# Nanobody mutations against YbcJ

The target was the ribosome-associated protein YbcJ from Panacagrimonas perspica.

Target sequence: MRPGTMQRLGVTGFTRDAGACARRLSFRFFPTIRLMQTTTFTLEADYVELNQLLKLCGACESGGAGKMLVAEGRVSVDGKVESRKTAKIRAGQIVNCDDLRIRVVAGPA

Starting nanobody, numbered sequentially along the chain: QLQLVESGGGLVQAGGSMRLSCAASRNINNMLLGWHRQAPGKQRELVAKIGIVRAFYADSVKGRFTISRDNTKNTVYLQMNSLKVEDTAVYYCAAISYRVGGDYWGQGTQVTVSS

Here is the predicted structure of the unmutated complex.
């Protein structure tokens, strides 16, 4: 999904309400093409903590902002919302935050 | 034991462009990389930083500066356009690794913007 998306209307997309545009809350009536930023994070140890992973990947500008993303339920691990900012993320797991998708893989032996 | 070496600084006229490079002595794939600057008499300030996927910019340089990385060359760049006299500073490359606490810094490169 592009912040400037082609907002094609399917069945019900004709109403354009001004207010909540910042939150994208009204666009989900028809799938728009989401521009997911997919990246691979290669572990250097057995795991990485979720807050560090988010910071290193650029999901947030600071540790405090990263804590807020997790507290707001905007981060999922393997499809399930994760509420612990220091959750250990291991090889084979996928972390999603907003439009960011991070595949975590094992490092070289 | 990461070494960072900046290059590309010098004298440039206001309105001009300049590209800084920072070469790292080892792999940078998992690092948070950035450029900071320090003008005379001022505190060092963040200019731009780039994680694995995304970049962030100070408000004063948004739209004029672009940070990028080339992991195959272990190099991070700062493209500076529409330079202003206020951009005059020593520019430092910085890196943070998640495994080892602590920041790594280059020695800095002088950028002087003349009117």
């Amino acid at each position: 999904m592009r912040p400037g998306t082609m907002q094609r209307l399917g069945v019900t997309g004709f109403t354009r309400d001004a207010g909540a545009c910042a939150r994208r809350l009204s666009f989900r009536f028809f799938p728009t093409i989401r521009l997911m930023q997919t990246t691979t994070f290669t572990l250097e140890a057995d795991y990485v903590e979720l807050n560090q992973l988010l910071k290193l990947c650029g999901a947030c500008e600071s540790g405090g902002a990263g804590k807020m993303l997790v507290a707001e339920g905007r981060v999922s691990v393997d499809g399930k919302v994760e509420s612990r900012k220091t959750a250990k993320i291991r090889a084979g797991q996928i972390v999603n935050c907003d439009d960011l998708r991070i595949r975590v893989v094992a490092g070289p032996a | 034991q990461l070494q960072l070496v900046e290059s590309g600084g010098g004298l440039v006229q206001a309105g001009g462009s300049m590209r800084l490079s920072c070469a790292a002595s080892r792999n940078i794939n998992n690092m948070l990389l950035g450029w900071h600057r320090q003008a005379p008499g001022k505190q060092r300030e963040l200019v731009a930083k780039i994680g694995i996927v995304r970049a962030f910019y100070a408000d004063s340089v948004k739209g004029r500066f672009t940070i990028s990385r080339d992991n195959t060359k272990n190099t991070v760049y700062l493209q500076m356009n529409s330079l202003k006299v206020e951009d005059t500073a020593v520019y430092y490359c910085a890196a943070i690794s998640y495994r080892v606490g602590g920041d790594y810094w280059g020695q800095g490169t002088q950028v002087t913007v003349s009117s």

All structures and outcomes here were computed predictions, not laboratory measurements.

## 1. Asn30Ser + Ile96Asp

In the binder's CDR1, Asn30 lay against target Phe41 and hydrogen-bonded to Glu44 and the Thr42 backbone. Ile96, in CDR3, only grazed target Leu56. Under these mutations, the interface was predicted to become much stronger, and the variant became the parent sequence.

Ser30 kept the contacts with target Phe41 and Thr42, while Asp96 formed a salt bridge with target Lys55. Replacing an underused hydrophobic side chain with a complementary charge plausibly helped, although neither mutation was tried alone.

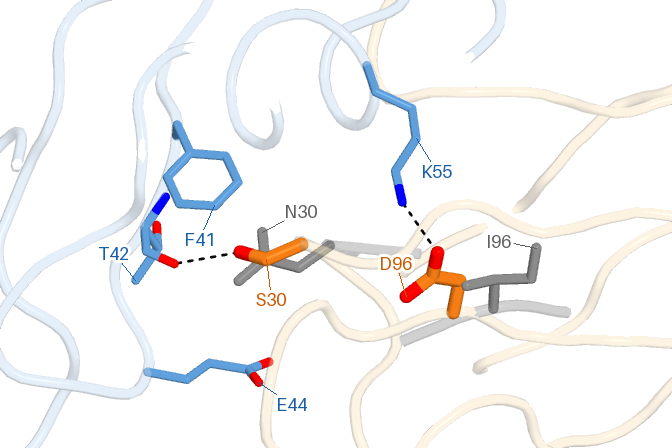
Asn30Ser + Ile96Asp, with old side chains in gray, new ones in orange, and target Phe41, Thr42, Glu44 and Lys55 in blue. Only one of the repeated predictions is pictured each time, with dashes for its possible hydrogen bonds; the discussion ignores those that don't recur across predictions.

## 2. Leu32Glu + Gly51Tyr

Binder Leu32 in CDR1 rested on target Lys55, and Gly51 in CDR2 brushed target Leu56 and Cys57. The computed verdict was strongly detrimental, and the parent sequence was kept.

The variant could not be placed reliably on the target. Glutamate might have paired with the lysine, but a tyrosine ring probably needed more room than glycine had left.

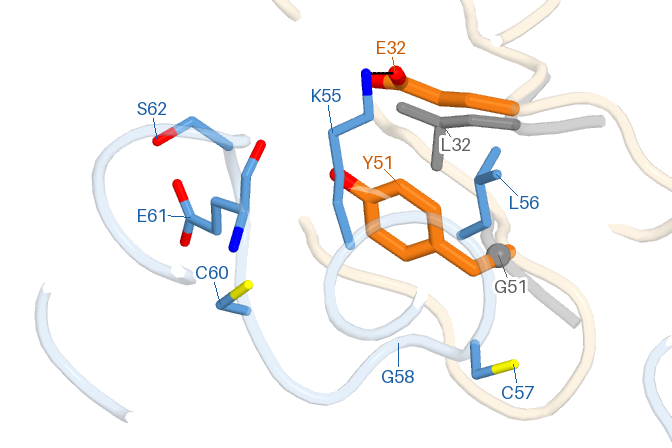
Leu32Glu + Gly51Tyr near target Lys55, Leu56, Cys57 and Gly58.

## 3. Lys49Tyr + Ile52Asn + Arg54Gln

In CDR2, Lys49 hydrogen-bonded to the backbone of target Glu61, and Ile52 touched target Phe41 and Cys57 while pairing backbones with Leu56. Binder Arg54 contacted target Gln37, Gly58 and Asp99. The predicted outcome was a large loss of affinity, so the mutations were dropped.

No dependable binding geometry emerged. Making a hydrophobic contact polar could have been responsible, as could removing positive charges near acidic target residues.

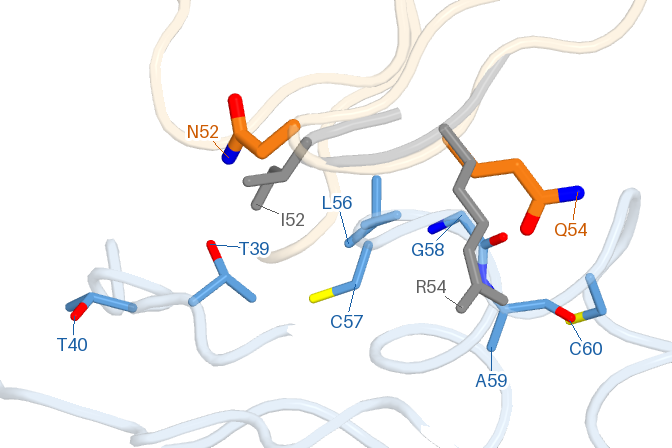
Ile52Asn + Arg54Gln, overlaid on the parent pose, near target Thr39, Leu56, Cys57 and Gly58.

## 4. Ser30Tyr

Binder Ser30 sat against target Phe41 and hydrogen-bonded to the Thr42 backbone. The expected effect on affinity was severely detrimental, and serine stayed.

The binder's placement became uncertain. Tyrosine also carries a hydroxyl, but at the end of a bulky ring that probably could not reproduce serine's close approach to the target backbone.

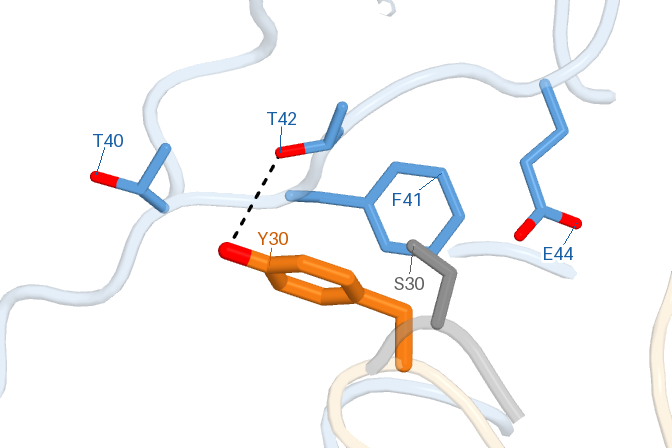
Ser30Tyr beside target Thr40, Phe41, Thr42 and Glu44.

## 5. Ser97Ile

Ser97 in CDR3 made only glancing contact with target Glu44. With isoleucine there, binding was predicted to improve, and the mutation joined the parent sequence.

Ile97 leaned on target Glu44, perhaps because its larger side chain could cover the glutamate's nonpolar stem. Binder Tyr98 exchanged contacts with target Phe41, Glu44 and Leu56 for Glu49, and binder Ile52 gained a backbone hydrogen bond with target Cys57. The benefit may therefore have included a wider adjustment.

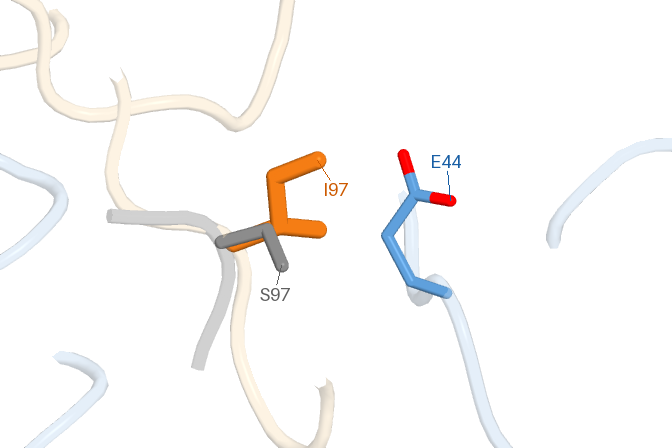
Ser97Ile beside target Glu44.

## 6. Met31Leu + Arg54Lys + Ile97Pro

Binder Met31 in CDR1 skimmed target Leu56, while Arg54 and Ile97 lay against target Gly58 and Glu44, respectively. Much weaker binding was computed, and the variant was set aside.

Lys54 still reached target Gly58, but neither Leu31 nor Pro97 held a lasting contact. Contacts gained with Ser97Ile disappeared, making proline a plausible, though unisolated, cause.

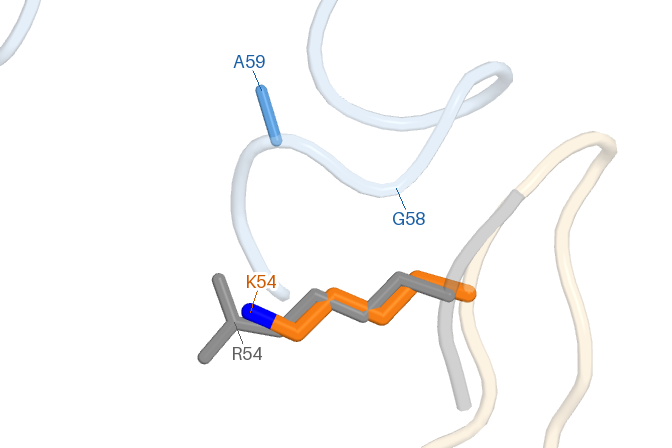
Arg54Lys beside target Gly58 and Ala59.

## 7. Ser30Asn + Phe56Tyr

Binder Ser30 contacted target Phe41 and Thr42, while Phe56 in CDR2 covered target Gly58, Cys60 and Glu61. Under this pair, the modelled interface became much weaker, so the parent sequence stood.

Asn30 regained its hydrogen bond to target Glu44, and Tyr56 bonded to the backbone of target Gly58 and Cys60. These additions did not explain the result. They may not have repaid the cost of burying polar groups, and binder Leu32, Lys49 and Ile52 each lost some contact.

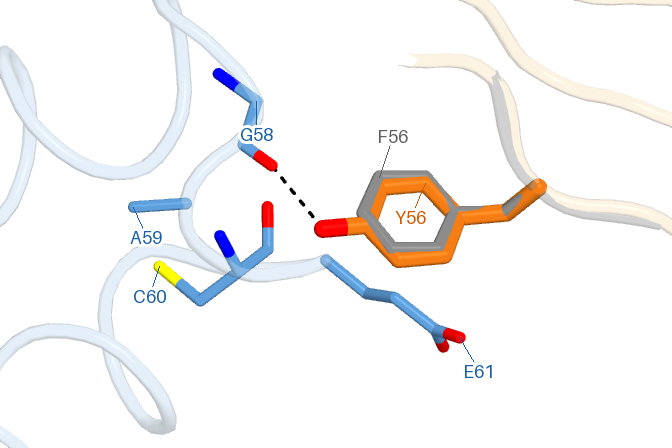
Phe56Tyr near target Gly58, Ala59, Cys60 and Glu61, with the old binder overlaid on the new pose.

## 8. Ser30Gly + Ile52Arg + Phe56Ser

Binder Ser30 bonded to target Thr42, Ile52 nestled against target Thr39, Phe41 and Cys57, and Phe56 covered the target loop around Cys60. The predicted verdict was heavily detrimental, and nothing was carried forward.

No reliable complex was obtained. Arginine brought a charge to a largely nonpolar patch, and the other mutations removed contacting groups, so any of them could have contributed.

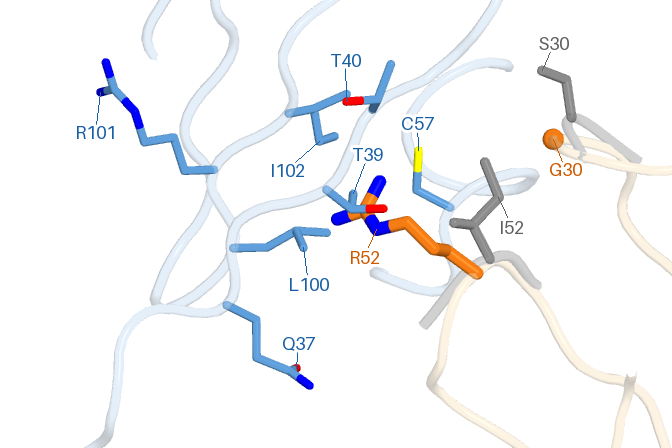
Ser30Gly + Ile52Arg, overlaid on the parent pose, with target Gln37, Thr39, Cys57 and Leu100.

## 9. Leu32Phe + Ile52Pro

Binder Leu32 touched target Lys55 and Leu56, and the Ile52 backbone paired with target Leu56 and Cys57. The prediction was a major loss of affinity, leaving the parent sequence in place.

The variant had no well-defined position on the target. Proline lacks an amide hydrogen and may have disrupted the backbone pairing, while phenylalanine may have crowded its neighbors.

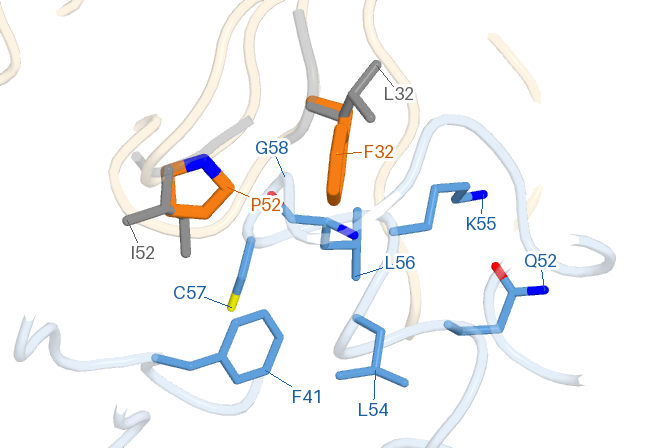
Leu32Phe + Ile52Pro, overlaid on the parent pose, near target Phe41, Lys55, Leu56 and Cys57.

## 10. Ser30Asp + Arg54Tyr + Tyr98Gln

Binder Ser30 met target Phe41 and Thr42, Arg54 met target Gly58, and Tyr98 in CDR3 lay across target Val48, Glu49 and Gln52. The computed effect on affinity was sharply detrimental, and the mutations were discarded.

New contacts could not be assigned with confidence. Possible causes included losing Tyr98's broad aromatic surface and placing an aspartate near target Glu44.

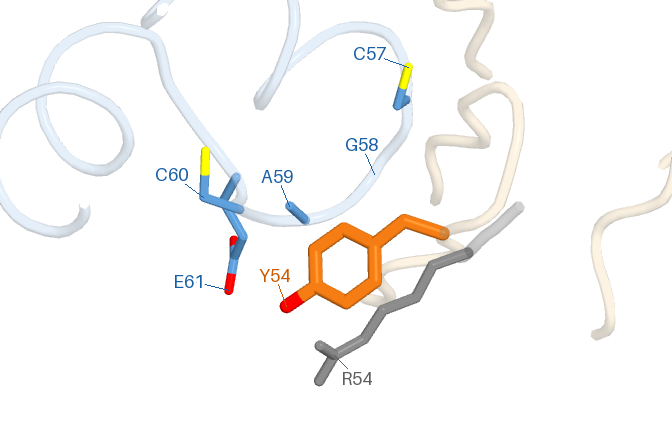
Arg54Tyr, overlaid on the parent pose, beside target Cys57 through Glu61.

## 11. Lys49His + Gly51Met + Phe56Tyr

Binder Lys49 and Phe56 both contacted target Glu61, while Gly51 lightly touched target Leu56, Cys57 and Gly58. With these mutations, binding was expected to be badly compromised, so the parent sequence was retained.

The binding geometry was unresolved. Methionine may have overfilled the space at the glycine, and histidine may have been too short to replace lysine's hydrogen bond.

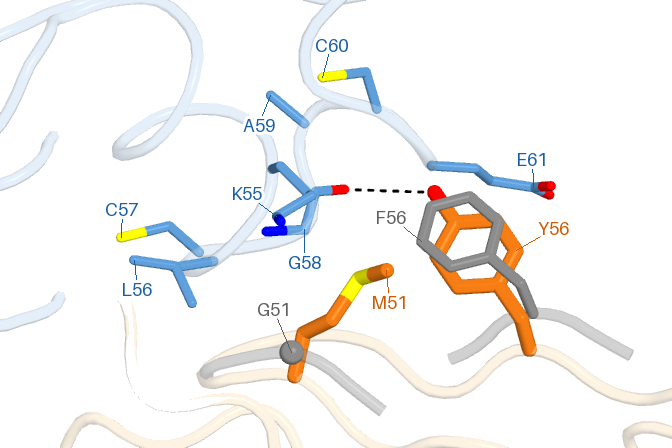
Gly51Met + Phe56Tyr beside target Lys55 through Glu61.

## 12. Ser30Asn + Val53Leu

Binder Ser30 contacted target Phe41 and Thr42. Val53 in CDR2 touched target Thr39 and Leu100 and paired backbones with Cys57. Computed binding was far weaker, and neither mutation was kept.

Both new residues preserved those contacts, and Leu53 also reached target Gln37. However, binder Ile52 lost its backbone bond to target Cys57, and binder Leu32 and Ile97 lost contacts too. The larger side chains may have shifted the surrounding fit.

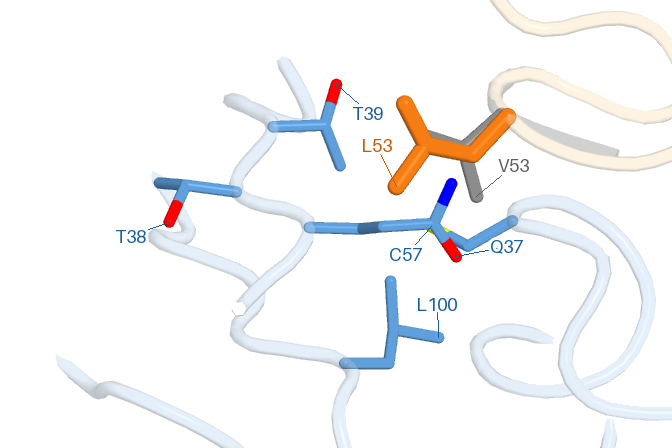
Val53Leu near target Gln37, Thr39, Cys57 and Leu100.

## 13. Ser30Gly + Gly51Val

Binder Ser30 hydrogen-bonded to target Thr42, and Gly51 grazed target Leu56 through Gly58. Under these mutations, the interface was predicted to weaken greatly, and the parent sequence remained.

No trustworthy placement was found. Glycine removed serine's hydroxyl, and a branched valine may have obstructed CDR2's approach to the target backbone.

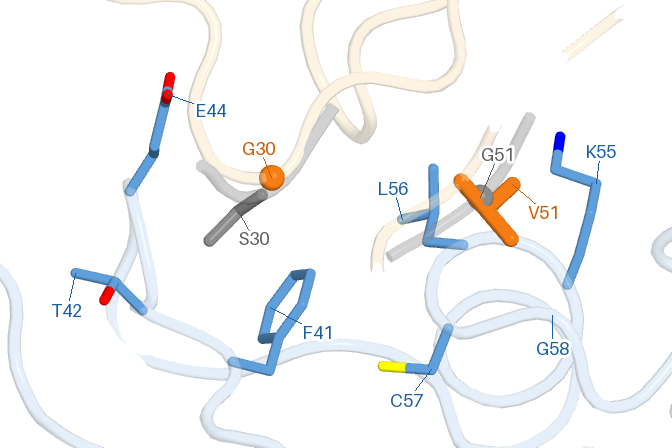
Ser30Gly + Gly51Val with target Phe41, Thr42, Leu56, Cys57 and Gly58.

## 14. Asn29Asp

Asn29 in CDR1 had no persistent contact with the target. The computed verdict on aspartate was essentially inconsequential, and it was not adopted in this trial.

Asp29 made no lasting contact either, so the added charge probably had little to act on.

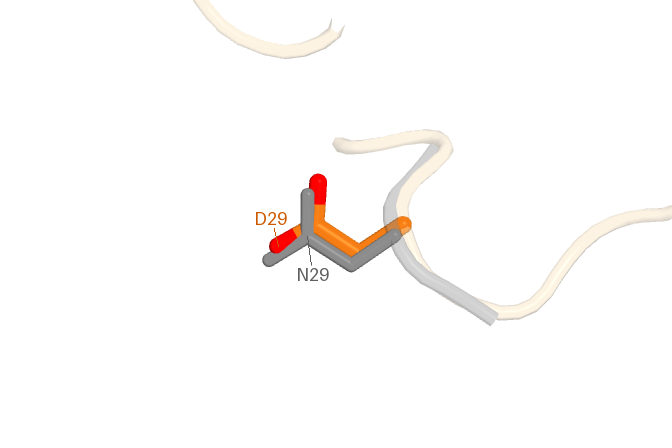
Asn29Asp, with no target residue close enough to be drawn.

## 15. Leu32Ser + Asp96Phe

Binder Leu32 rested on target Lys55 and Leu56, and Asp96 formed the salt bridge with that lysine. The predicted outcome was little or no change in affinity, so the parent sequence was kept.

Ser32 touched only target Leu56, while Phe96 covered both target residues. The ring's nonpolar contact may have compensated for losing the salt bridge and the leucine.

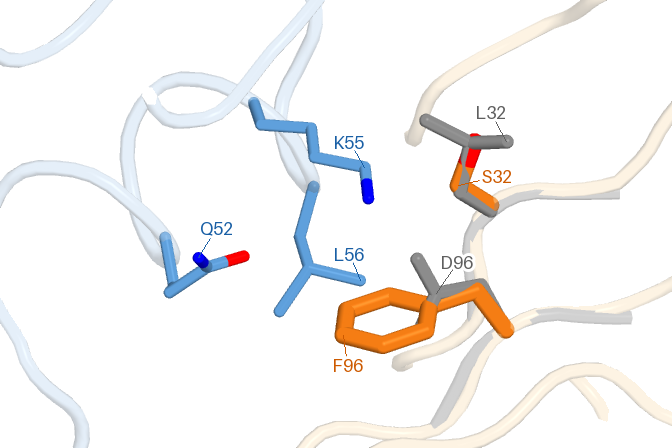
Leu32Ser + Asp96Phe near target Gln52, Lys55 and Leu56.

## 16. Asn29Asp + Arg99Gly + Asp103Pro

Arg99 in CDR3 lay against target Ala45 and Tyr47, hydrogen-bonding to the latter. Binder Asn29 and Asp103, the latter also in CDR3, had no stable target contacts. The expected effect on affinity was strongly beneficial, and all three mutations were carried forward.

Gly99 only brushed target Ala45, and Asp29 and Pro103 made no lasting contact. However, binder Tyr98 gained contact with target Tyr47 and moved its hydrogen bond from the backbone of target Glu49 to the side chain. Binder Val100 reached target Glu44. Since Asn29Asp alone had been neutral, glycine and proline may have helped by reshaping CDR3, though their effects were not separated.

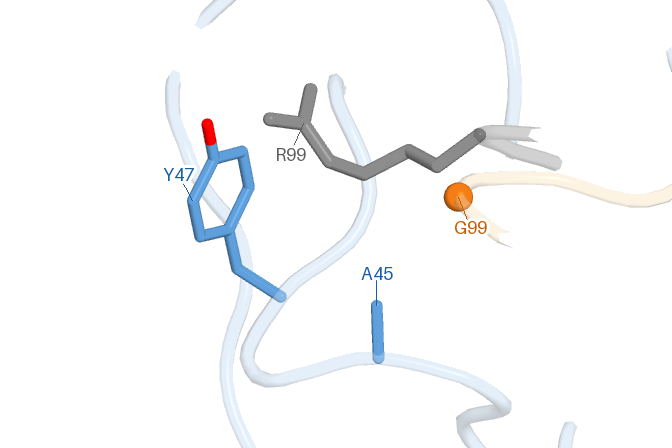
Arg99Gly beside target Ala45 and Tyr47.

## Final design and target preferences

The best design carried Asn29Asp + Asn30Ser + Ile96Asp + Ser97Ile + Arg99Gly + Asp103Pro. Its interface was confidently modelled, and its predicted binding was far better than the starting nanobody's.

Final sequence: QLQLVESGGGLVQAGGSMRLSCAASRNIDSMLLGWHRQAPGKQRELVAKIGIVRAFYADSVKGRFTISRDNTKNTVYLQMNSLKVEDTAVYYCAADIYGVGGPYWGQGTQVTVSS

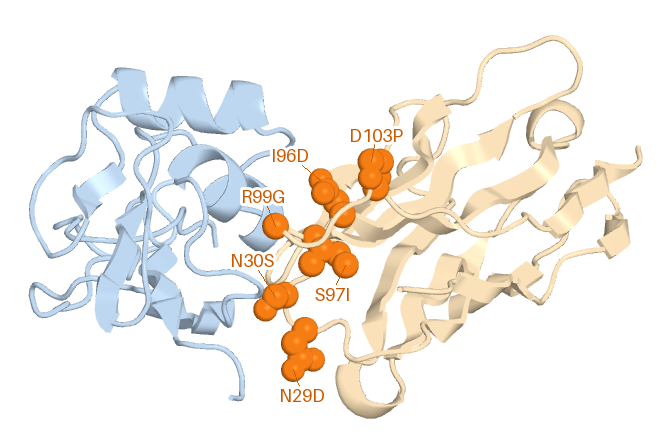
The final complex, with the target in pale blue, the binder in pale orange and side chains that differ from the start as orange spheres.

The predictions favored an unchanged CDR2, with hydrophobic Ile52 and Val53 against target Thr39, Phe41 and Leu100, and their backbones paired with target Leu56 and Cys57. Binder Phe56 and Lys49 supplied an aromatic ring and a long hydrogen-bond donor near target Glu61. In CDR1, they favored a small polar serine at position 30, reaching the backbone of target Thr42.

In CDR3, the preferred arrangement put aliphatic Ile97 and Val100 against target Glu44, which also formed a salt bridge with binder Arg26. Aromatic Tyr98 lay along target Tyr47 through Glu49, possibly helped by binder Gly99 and Pro103. Target Lys55 accepted either the binder's Asp96 with Leu32 or, about equally, Phe96 with Ser32.

The predictions argued most directly against bulk at binder position 30. Variants that enlarged binder Gly51, replaced Ile52 with a polar residue or proline, or altered Phe56 or Tyr98 also fared poorly, although each carried other mutations. Extra hydrogen bonds did not guarantee better predicted binding.